# Mutating a helical minibinder against a Pontibacter protein

The target, a carboxypeptidase-like regulatory domain-containing protein from Pontibacter (possibly one domain of it): MILIFCSSTNSFGQNKIISGRIIDEHLNPLADAVIQTLDSTYAARADKDGYYVLKVPEETKRIKAWAVGMETETFNLSNNCEFNLILFDNIIAEFETKAEHQERYKNRKRELPRLCKEAINKGIIDKNKPCS

The starting binder, 89 residues long: MSEEEKFFKELAEEQKETVEKQIEEAKELLEELGDDSESLKEEYKKLLRVYKRAKEEKDEAKKAESFSQLINIMSNFIQKVRQKKKQNQ

This is the structural model for those sequences.
Amino acid sequence: MILIFCSSTNSFGQNKIISGRIIDEHLNPLADAVIQTLDSTYAARADKDGYYVLKVPEETKRIKAWAVGMETETFNLSNNCEFNLILFDNIIAEFETKAEHQERYKNRKRELPRLCKEAINKGIIDKNKPCS
Amino acid sequence: MSEEEKFFKELAEEQKETVEKQIEEAKELLEELGDDSESLKEEYKKLLRVYKRAKEEKDEAKKAESFSQLINIMSNFIQKVRQKKKQNQ
């Protein structure tokens, strides 16, 4: 990392650019998905192909993403500035409780590593890339 | 008004309009289904109460999220009503 003005870059209001693609578990792009900081002070809307660009404070560690019909999820950036993500469908089953819904969602998320690998192999998303 | 507040206000308005179209479609489908739809009519009334609460939410980001969730719920409800109509035909 090349820092010319350490105190000015780390102390007050420095921002970084996060970018990537938002897709669903069927590997289709999520147009108009929202990606934001947890406190909603920085937000962006994905384009028709699922691509987004979001400016956030440099120290931002987590982001939230959501879209119509999708489960809302929080992601750790893990020092990545190219950050690609998958949202799962919010599937509503008849007569299920909130707890049963969350357990089903948790079980479905076990497929996330395989879905990510498939999306990368098909060229739909790239591997996440660290901030420079 | 901040840029982020304007962003969420506009998003919430778009989503509210979508929910309102869904409410109208659901109402029409229920009228076509007739008196045999009592439990579906009660479910519809509950969804209207959720809609009214979402409209009154003062935090624009929360309002947009609430309408987004309601769009999904309404879509599933509309499909349920359509399936019931097919069974009655």

The site combines strands and loops. The target's strands present Val34, Ala43, Ala44 and Trp66 alongside the positively charged Arg45 and Lys64. Its loops supply Ser40, Thr41, Val68, Gly69, Thr72, Asn90, Ile92 and Glu94. The binder meets this surface with helices 1 and 3.

All structures here are computed, and so is every verdict on whether a mutation strengthens, weakens or maintains binding; nothing is measured. Each mutant is made from the working design, the best so far, and compared with it. Residues belong to the binder unless identified as the target's.

1. What does I71L do in helix 3, where Ile71 rests against target Val68? Predicted affinity falls, and the starting binder remains the working design. The mutant cannot be placed reliably on the target, so its contacts are unknown. Since leucine matches isoleucine in size and greasiness, the position of the branch probably matters here.

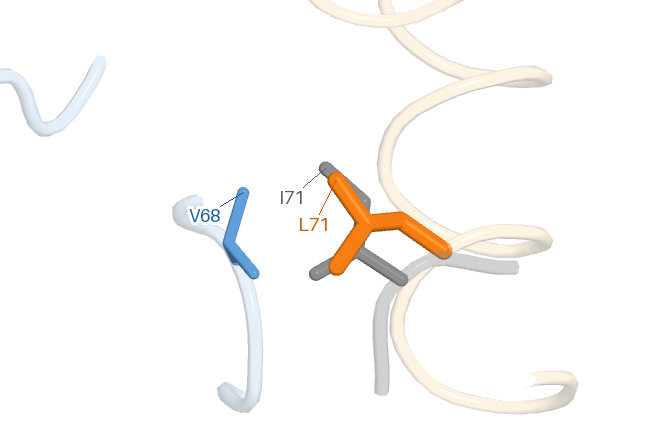
I71L beside target Val68, with the old side chain in gray, the new one in orange and the target in blue. Each close-up shows one of several predicted models, with close polar atoms joined by dashes; some don't hold up in repeat predictions, and the text doesn't count them.

2. How does the reverse swap, L11I, fare in helix 1, where Leu11 lies against target Trp66? Predicted affinity rises sharply, and the mutant becomes the working design. Ile11 leans on target Arg45 instead, while Phe8 gains contact with target Trp66. Moving the branch closer to the backbone may leave room for the two aromatic rings to meet.

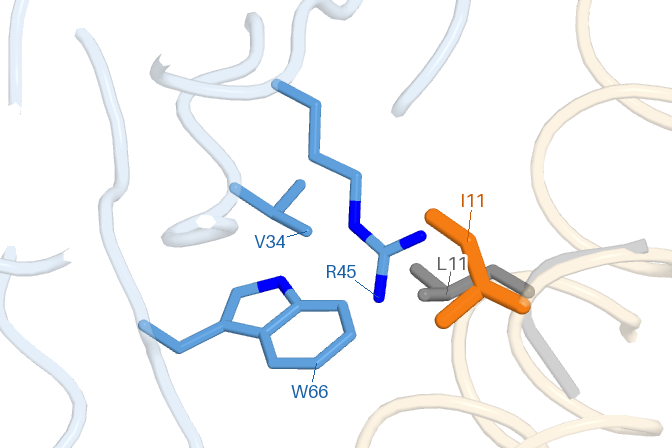
L11I with target Val34, Arg45 and Trp66.

3. Phe7 in helix 1 covers target Ala43, Ala44 and Arg45, so what follows from F7I? A steep fall in predicted affinity follows, and Phe7 stays. No dependable model of the complex emerges. A shorter, branched side chain probably cannot cover this stretch of strand as a flat ring does.

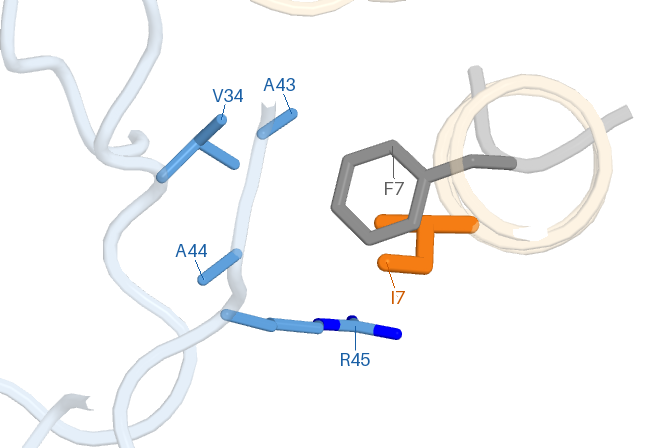
F7I with target Val34, Ala43, Ala44 and Arg45.

4. What happens with A64L and I73W together in helix 3, where Ala64 touches target Trp66 and Ile73 touches target Ile92? Predicted affinity falls a long way, and neither is kept. The binding arrangement becomes uncertain. Both mutations add bulk, which suggests crowding, but either could be responsible.

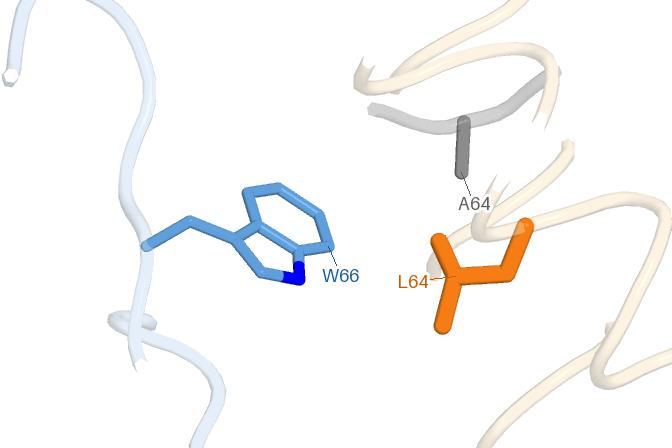
A64L next to target Trp66.

5. What if F7E puts an acid in place of the ring that spans target Ala43, Ala44 and Arg45? Predicted affinity falls heavily, so the mutation is dropped. The model offers no trustworthy placement. Glutamate could in principle pair with the arginine, but the likely cost is lost nonpolar cover and a charge pressed against the alanines.

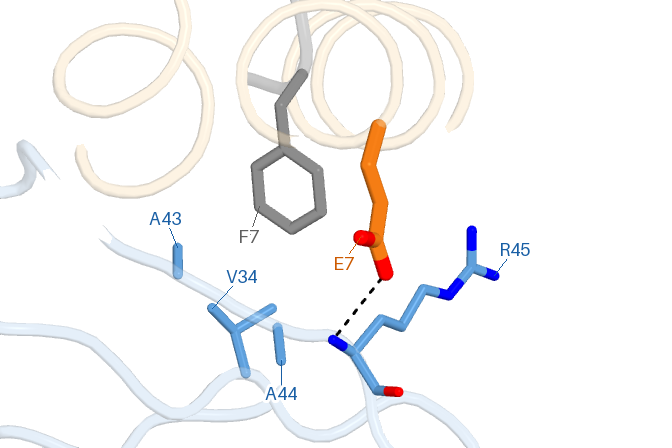
F7E near target Val34, Ala43, Ala44 and Arg45.

6. Phe8 in helix 1 sits against target Ser40, Ala43 and Trp66; how does F8Q compare? It brings a large fall in predicted affinity, and Phe8 is retained. The mutant finds no convincing bound position. A flexible, polar amide is probably a poor substitute for a ring beside the tryptophan.

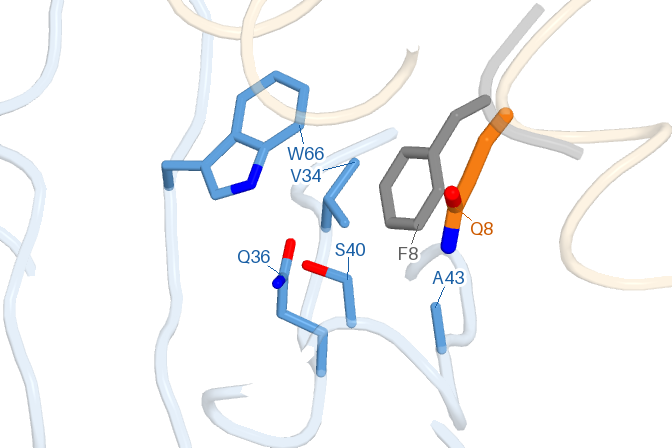
F8Q laid onto the working design's pose, with target Val34, Gln36, Ser40, Ala43 and Trp66.

7. What does N72H do in helix 3, where Asn72 touches target Gly69 and hydrogen-bonds to the backbone of target Asn90? Predicted affinity rises, and His72 joins the working design. It preserves both interactions and also packs against target Asn90 and Ile92. The ring's broader surface seems to outweigh the loss of a hydrogen bond elsewhere, between Glu65 and target Thr72.

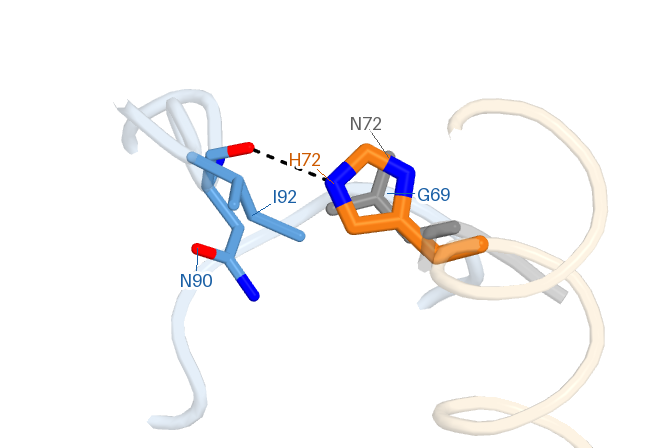
N72H among target Gly69, Asn90 and Ile92.

8. Gln15 in helix 1 only grazes target Trp66 and Val68, and Glu38 in helix 2 makes no lasting contact; what comes of Q15Y with E38P? Predicted affinity rises greatly, and both are carried forward. Tyr15 hydrogen-bonds to target Arg45 and packs against target Val68. Phe7 now reaches target Val34, and Glu65 regains its bond to target Thr72. Pro38 stays out of the interface, making tyrosine the likelier cause, although no mutant separates the two.

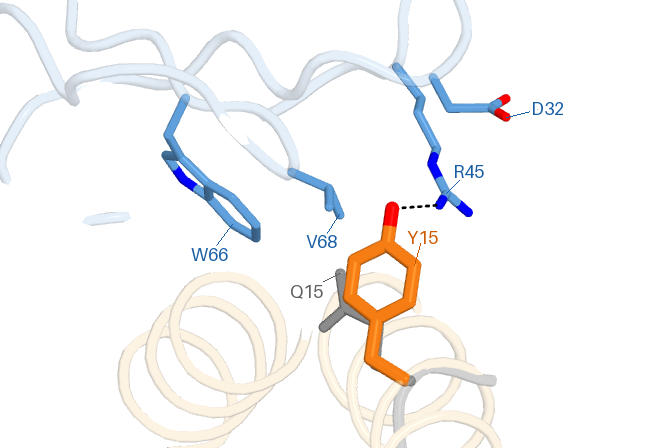
Q15Y with target Asp32, Arg45, Trp66 and Val68.

9. What is the effect of V50E in helix 2, where Val50 has no settled contact with the target? Predicted affinity is essentially unchanged, and the working design keeps valine. Glu50 finds no partner on the target either, which probably explains the indifference.

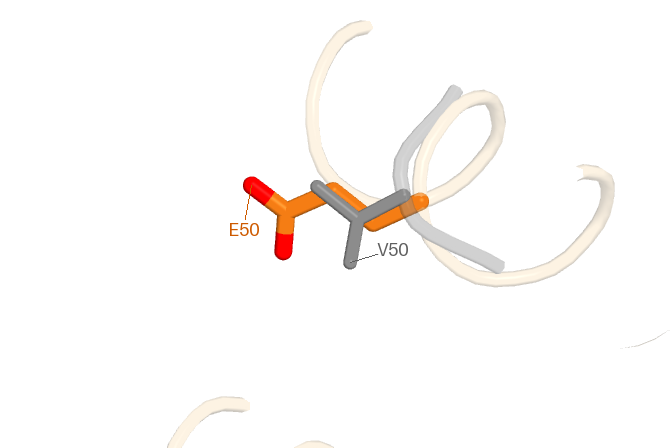
V50E, with no target residue near enough to draw.

10. Glu4 in helix 1 touches target Thr41, so what happens when E4G removes its side chain? Predicted affinity holds about level, and the mutation is not adopted. Gly4 merely brushes target Ser40 and Thr41, while Phe8 gains contact with target Val34. Either the glutamate contributes little or the new packing makes up for it.

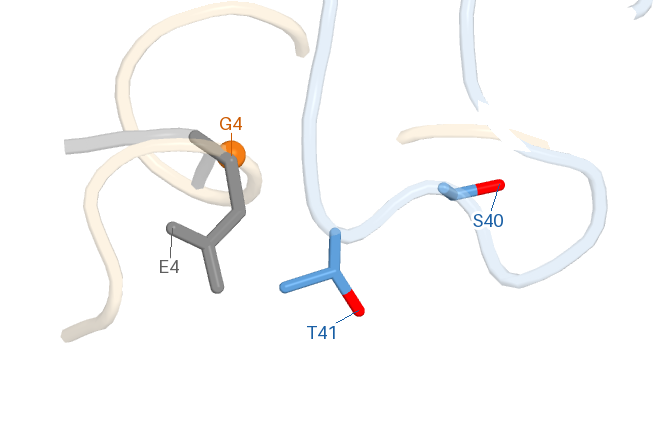
E4G beside target Ser40 and Thr41.

11. Glu65 in helix 3 forms a salt bridge with target Lys64, lies against target Trp66 and hydrogen-bonds to target Thr72; what does E65Q change? Predicted affinity hardly moves, and Glu65 stays. Gln65 keeps all three partners, with a hydrogen bond replacing the salt bridge. The negative charge therefore appears dispensable.

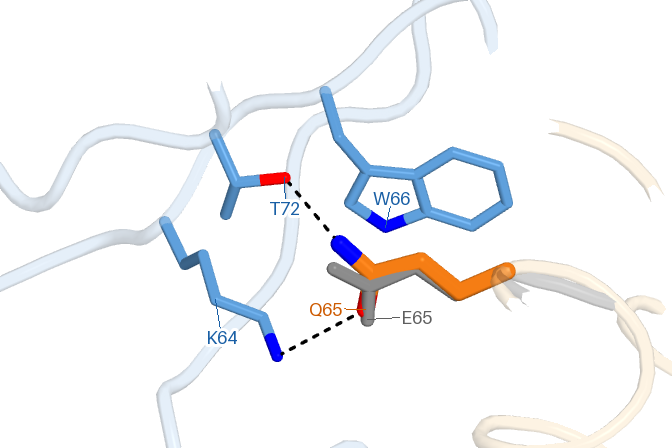
E65Q with target Lys64, Trp66 and Thr72.

12. How do E17K and N76E fare together, given that Glu17 in helix 1 has no regular partner and Asn76 in helix 3 only skims target Ile92? Predicted affinity stays much the same, and neither is taken up. Lys17 remains free of the target, and Glu76 has the same glancing contact. Both positions seem too peripheral for charge to count for much.

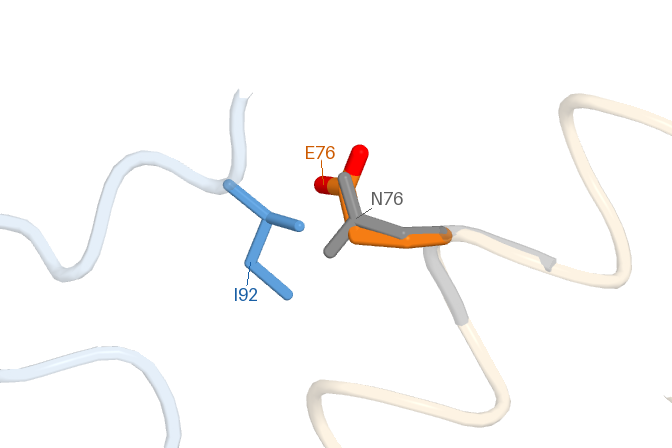
N76E near target Ile92.

13. What about Q69H in helix 3, where Gln69 just reaches target Thr72? There is no appreciable change in predicted affinity, so Gln69 remains. His69 lightly touches target Asn90 instead, apparently trading one marginal contact for another.

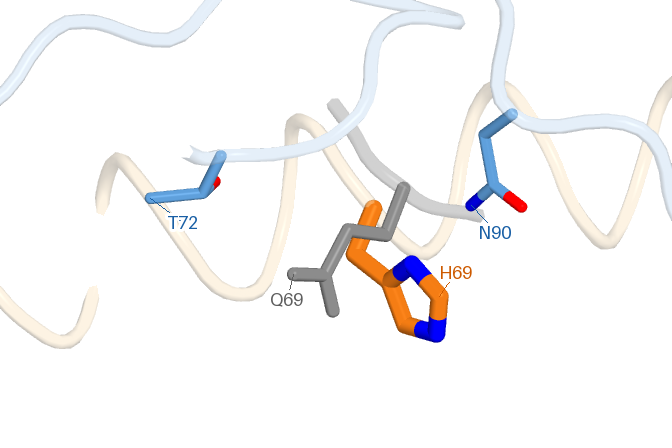
Q69H with target Thr72 and Asn90.

14. In helix 3, Ala61 grazes target Ser40 and Lys80 forms a salt bridge with target Glu94; what results from A61K with K80Q? Predicted affinity falls sharply, and both are discarded. Lys61 packs against target Ser40 but comes close to the positive target Lys64, and Gln80 loses the bridge. Elsewhere, Glu14 approaches the like-charged target Asp32, and contacts vanish between Glu4 and target Thr41, Ala64 and target Trp66, and Glu65 and target Thr72. Repulsion and the missing bridge may both contribute, in unknown shares.

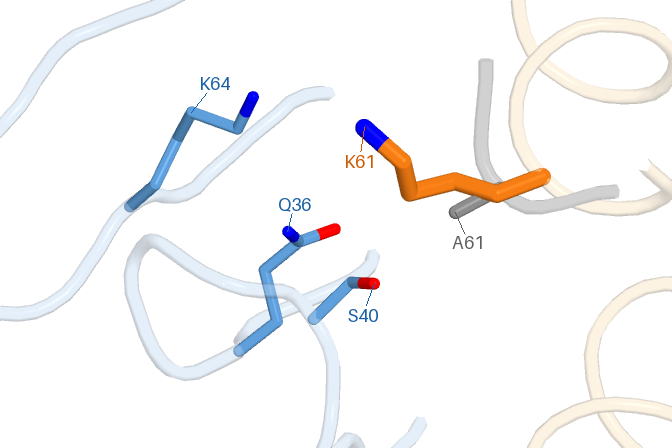
A61K with target Gln36, Ser40 and Lys64.

15. What does A61S make of the faint contact between Ala61 and target Ser40? Predicted affinity is about the same, and alanine is kept. Ser61 does hydrogen-bond to target Ser40, but such a bond at the rim may be worth little more than the bonds to water it replaces.

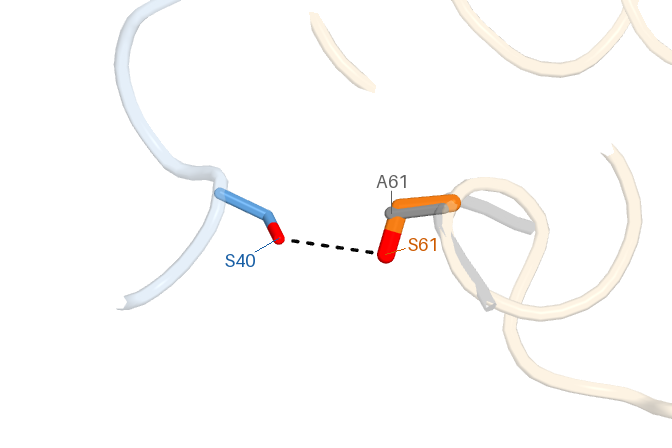
A61S beside target Ser40.

16. Phe7 now covers target Val34, Ala43, Ala44 and Arg45, while Ala64 meets target Trp66; how does F7Y with A64V turn out? The fall in predicted affinity is large, and the working design stands. The complex is too uncertain to read contacts from. The added hydroxyl may be hard to bury, or valine may crowd the tryptophan, but neither mutation is tested alone.

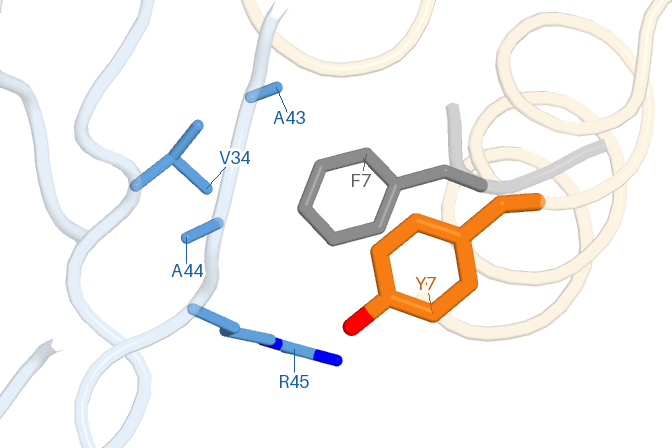
F7Y overlaid on the working design's pose, with target Val34, Ala43, Ala44 and Arg45.

17. What happens when E65D shortens the side chain that reaches target Lys64, Trp66 and Thr72? Predicted affinity falls, and Glu65 is retained. Asp65 loses both polar partners and only brushes target Trp66. Glutamine keeps the length and is tolerated, whereas aspartate keeps the charge and is not, so reach appears to matter more.

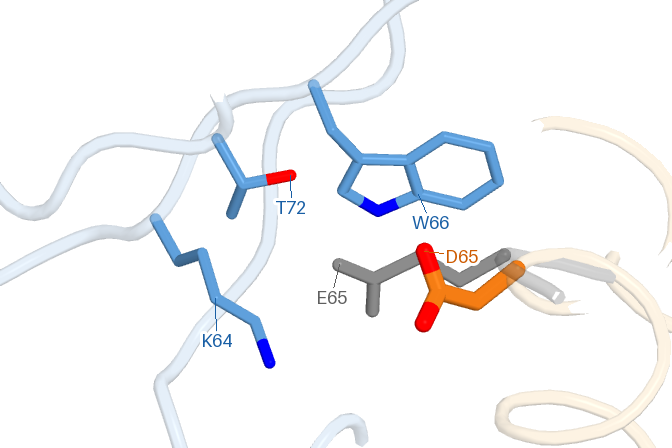
E65D near target Lys64, Trp66 and Thr72.

18. How does a different ring, through F8H, serve where Phe8 meets target Ser40, Ala43 and Trp66? The mutant's predicted affinity falls, so Phe8 stays. Of those partners, His8 keeps only target Ser40, and Glu65 loses its bond to target Thr72. Together with the glutamine result, this suggests a need for a large nonpolar surface.

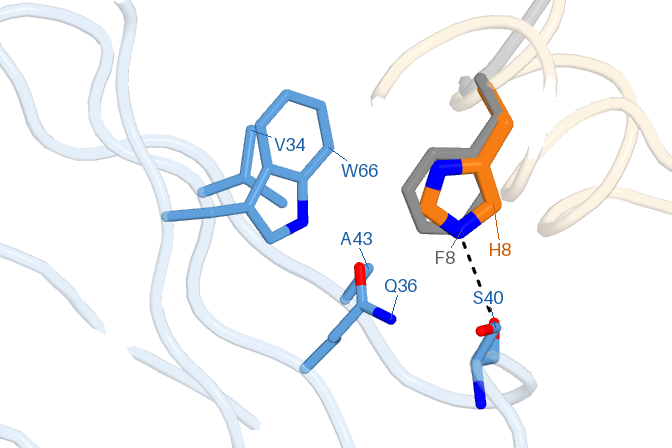
F8H with target Val34, Gln36, Ser40, Ala43 and Trp66.

19. What does E4D do where Glu4 rests on target Thr41? It leaves predicted affinity roughly steady and is not carried forward. Asp4 makes the same contact. Since glycine is also tolerated, this position seems to ask little of its side chain.

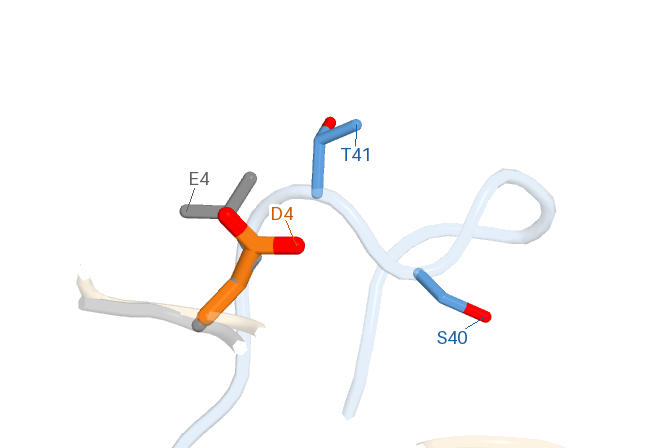
E4D beside target Ser40 and Thr41.

The best design overall carries L11I, Q15Y, E38P and N72H. Its predicted affinity is far above that of the starting binder, and its interface is modelled with confidence.

The final sequence: MSEEEKFFKEIAEEYKETVEKQIEEAKELLEELGDDSPSLKEEYKKLLRVYKRAKEEKDEAKKAESFSQLIHIMSNFIQKVRQKKKQNQ

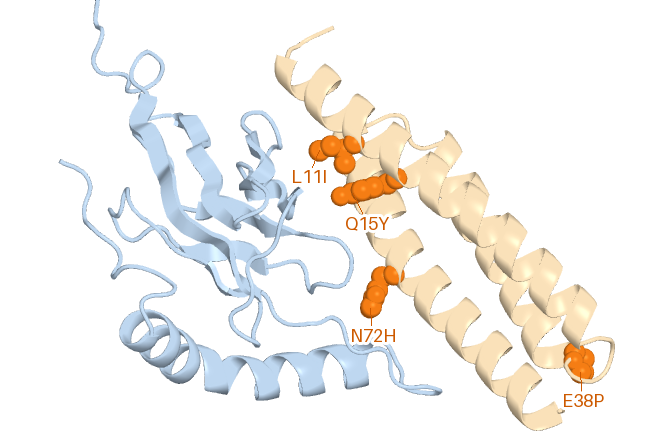
The whole final complex, with the target in pale blue, the binder in pale orange and the side chains that differ from the start as orange spheres.

On helix 1, the predictions favor phenylalanine at positions 7 and 8, together covering target Val34, Ala43, Ala44 and Trp66. They prefer isoleucine to leucine at 11, against target Arg45. That arginine also forms a salt bridge with Glu14 and a hydrogen bond with Tyr15, whose ring reaches target Val68, though the tyrosine's benefit is seen only alongside Pro38.

On helix 3, they favor a side chain at 65 long and polar enough to reach target Lys64 and Thr72, either glutamate or glutamine. Isoleucine suits position 71, and histidine at 72 combines a backbone hydrogen bond with packing against the target's loops. The favored design also keeps the small Ala64 and Ser68 against target Trp66, and Lys80 paired with target Glu94, although none of these three is tested alone.

The substitutions tried at 4, 17, 50, 69 and 76 make little predicted difference, as does serine at 61. The predictions argue against smaller or more polar replacements for the two phenylalanines, a shorter side chain at 65 and leucine at 71. Less certainly, because the evidence comes from paired mutations, they also discourage extra bulk at 64 or 73, tyrosine at 7, a positive charge near target Lys64 and loss of the salt bridge at 80.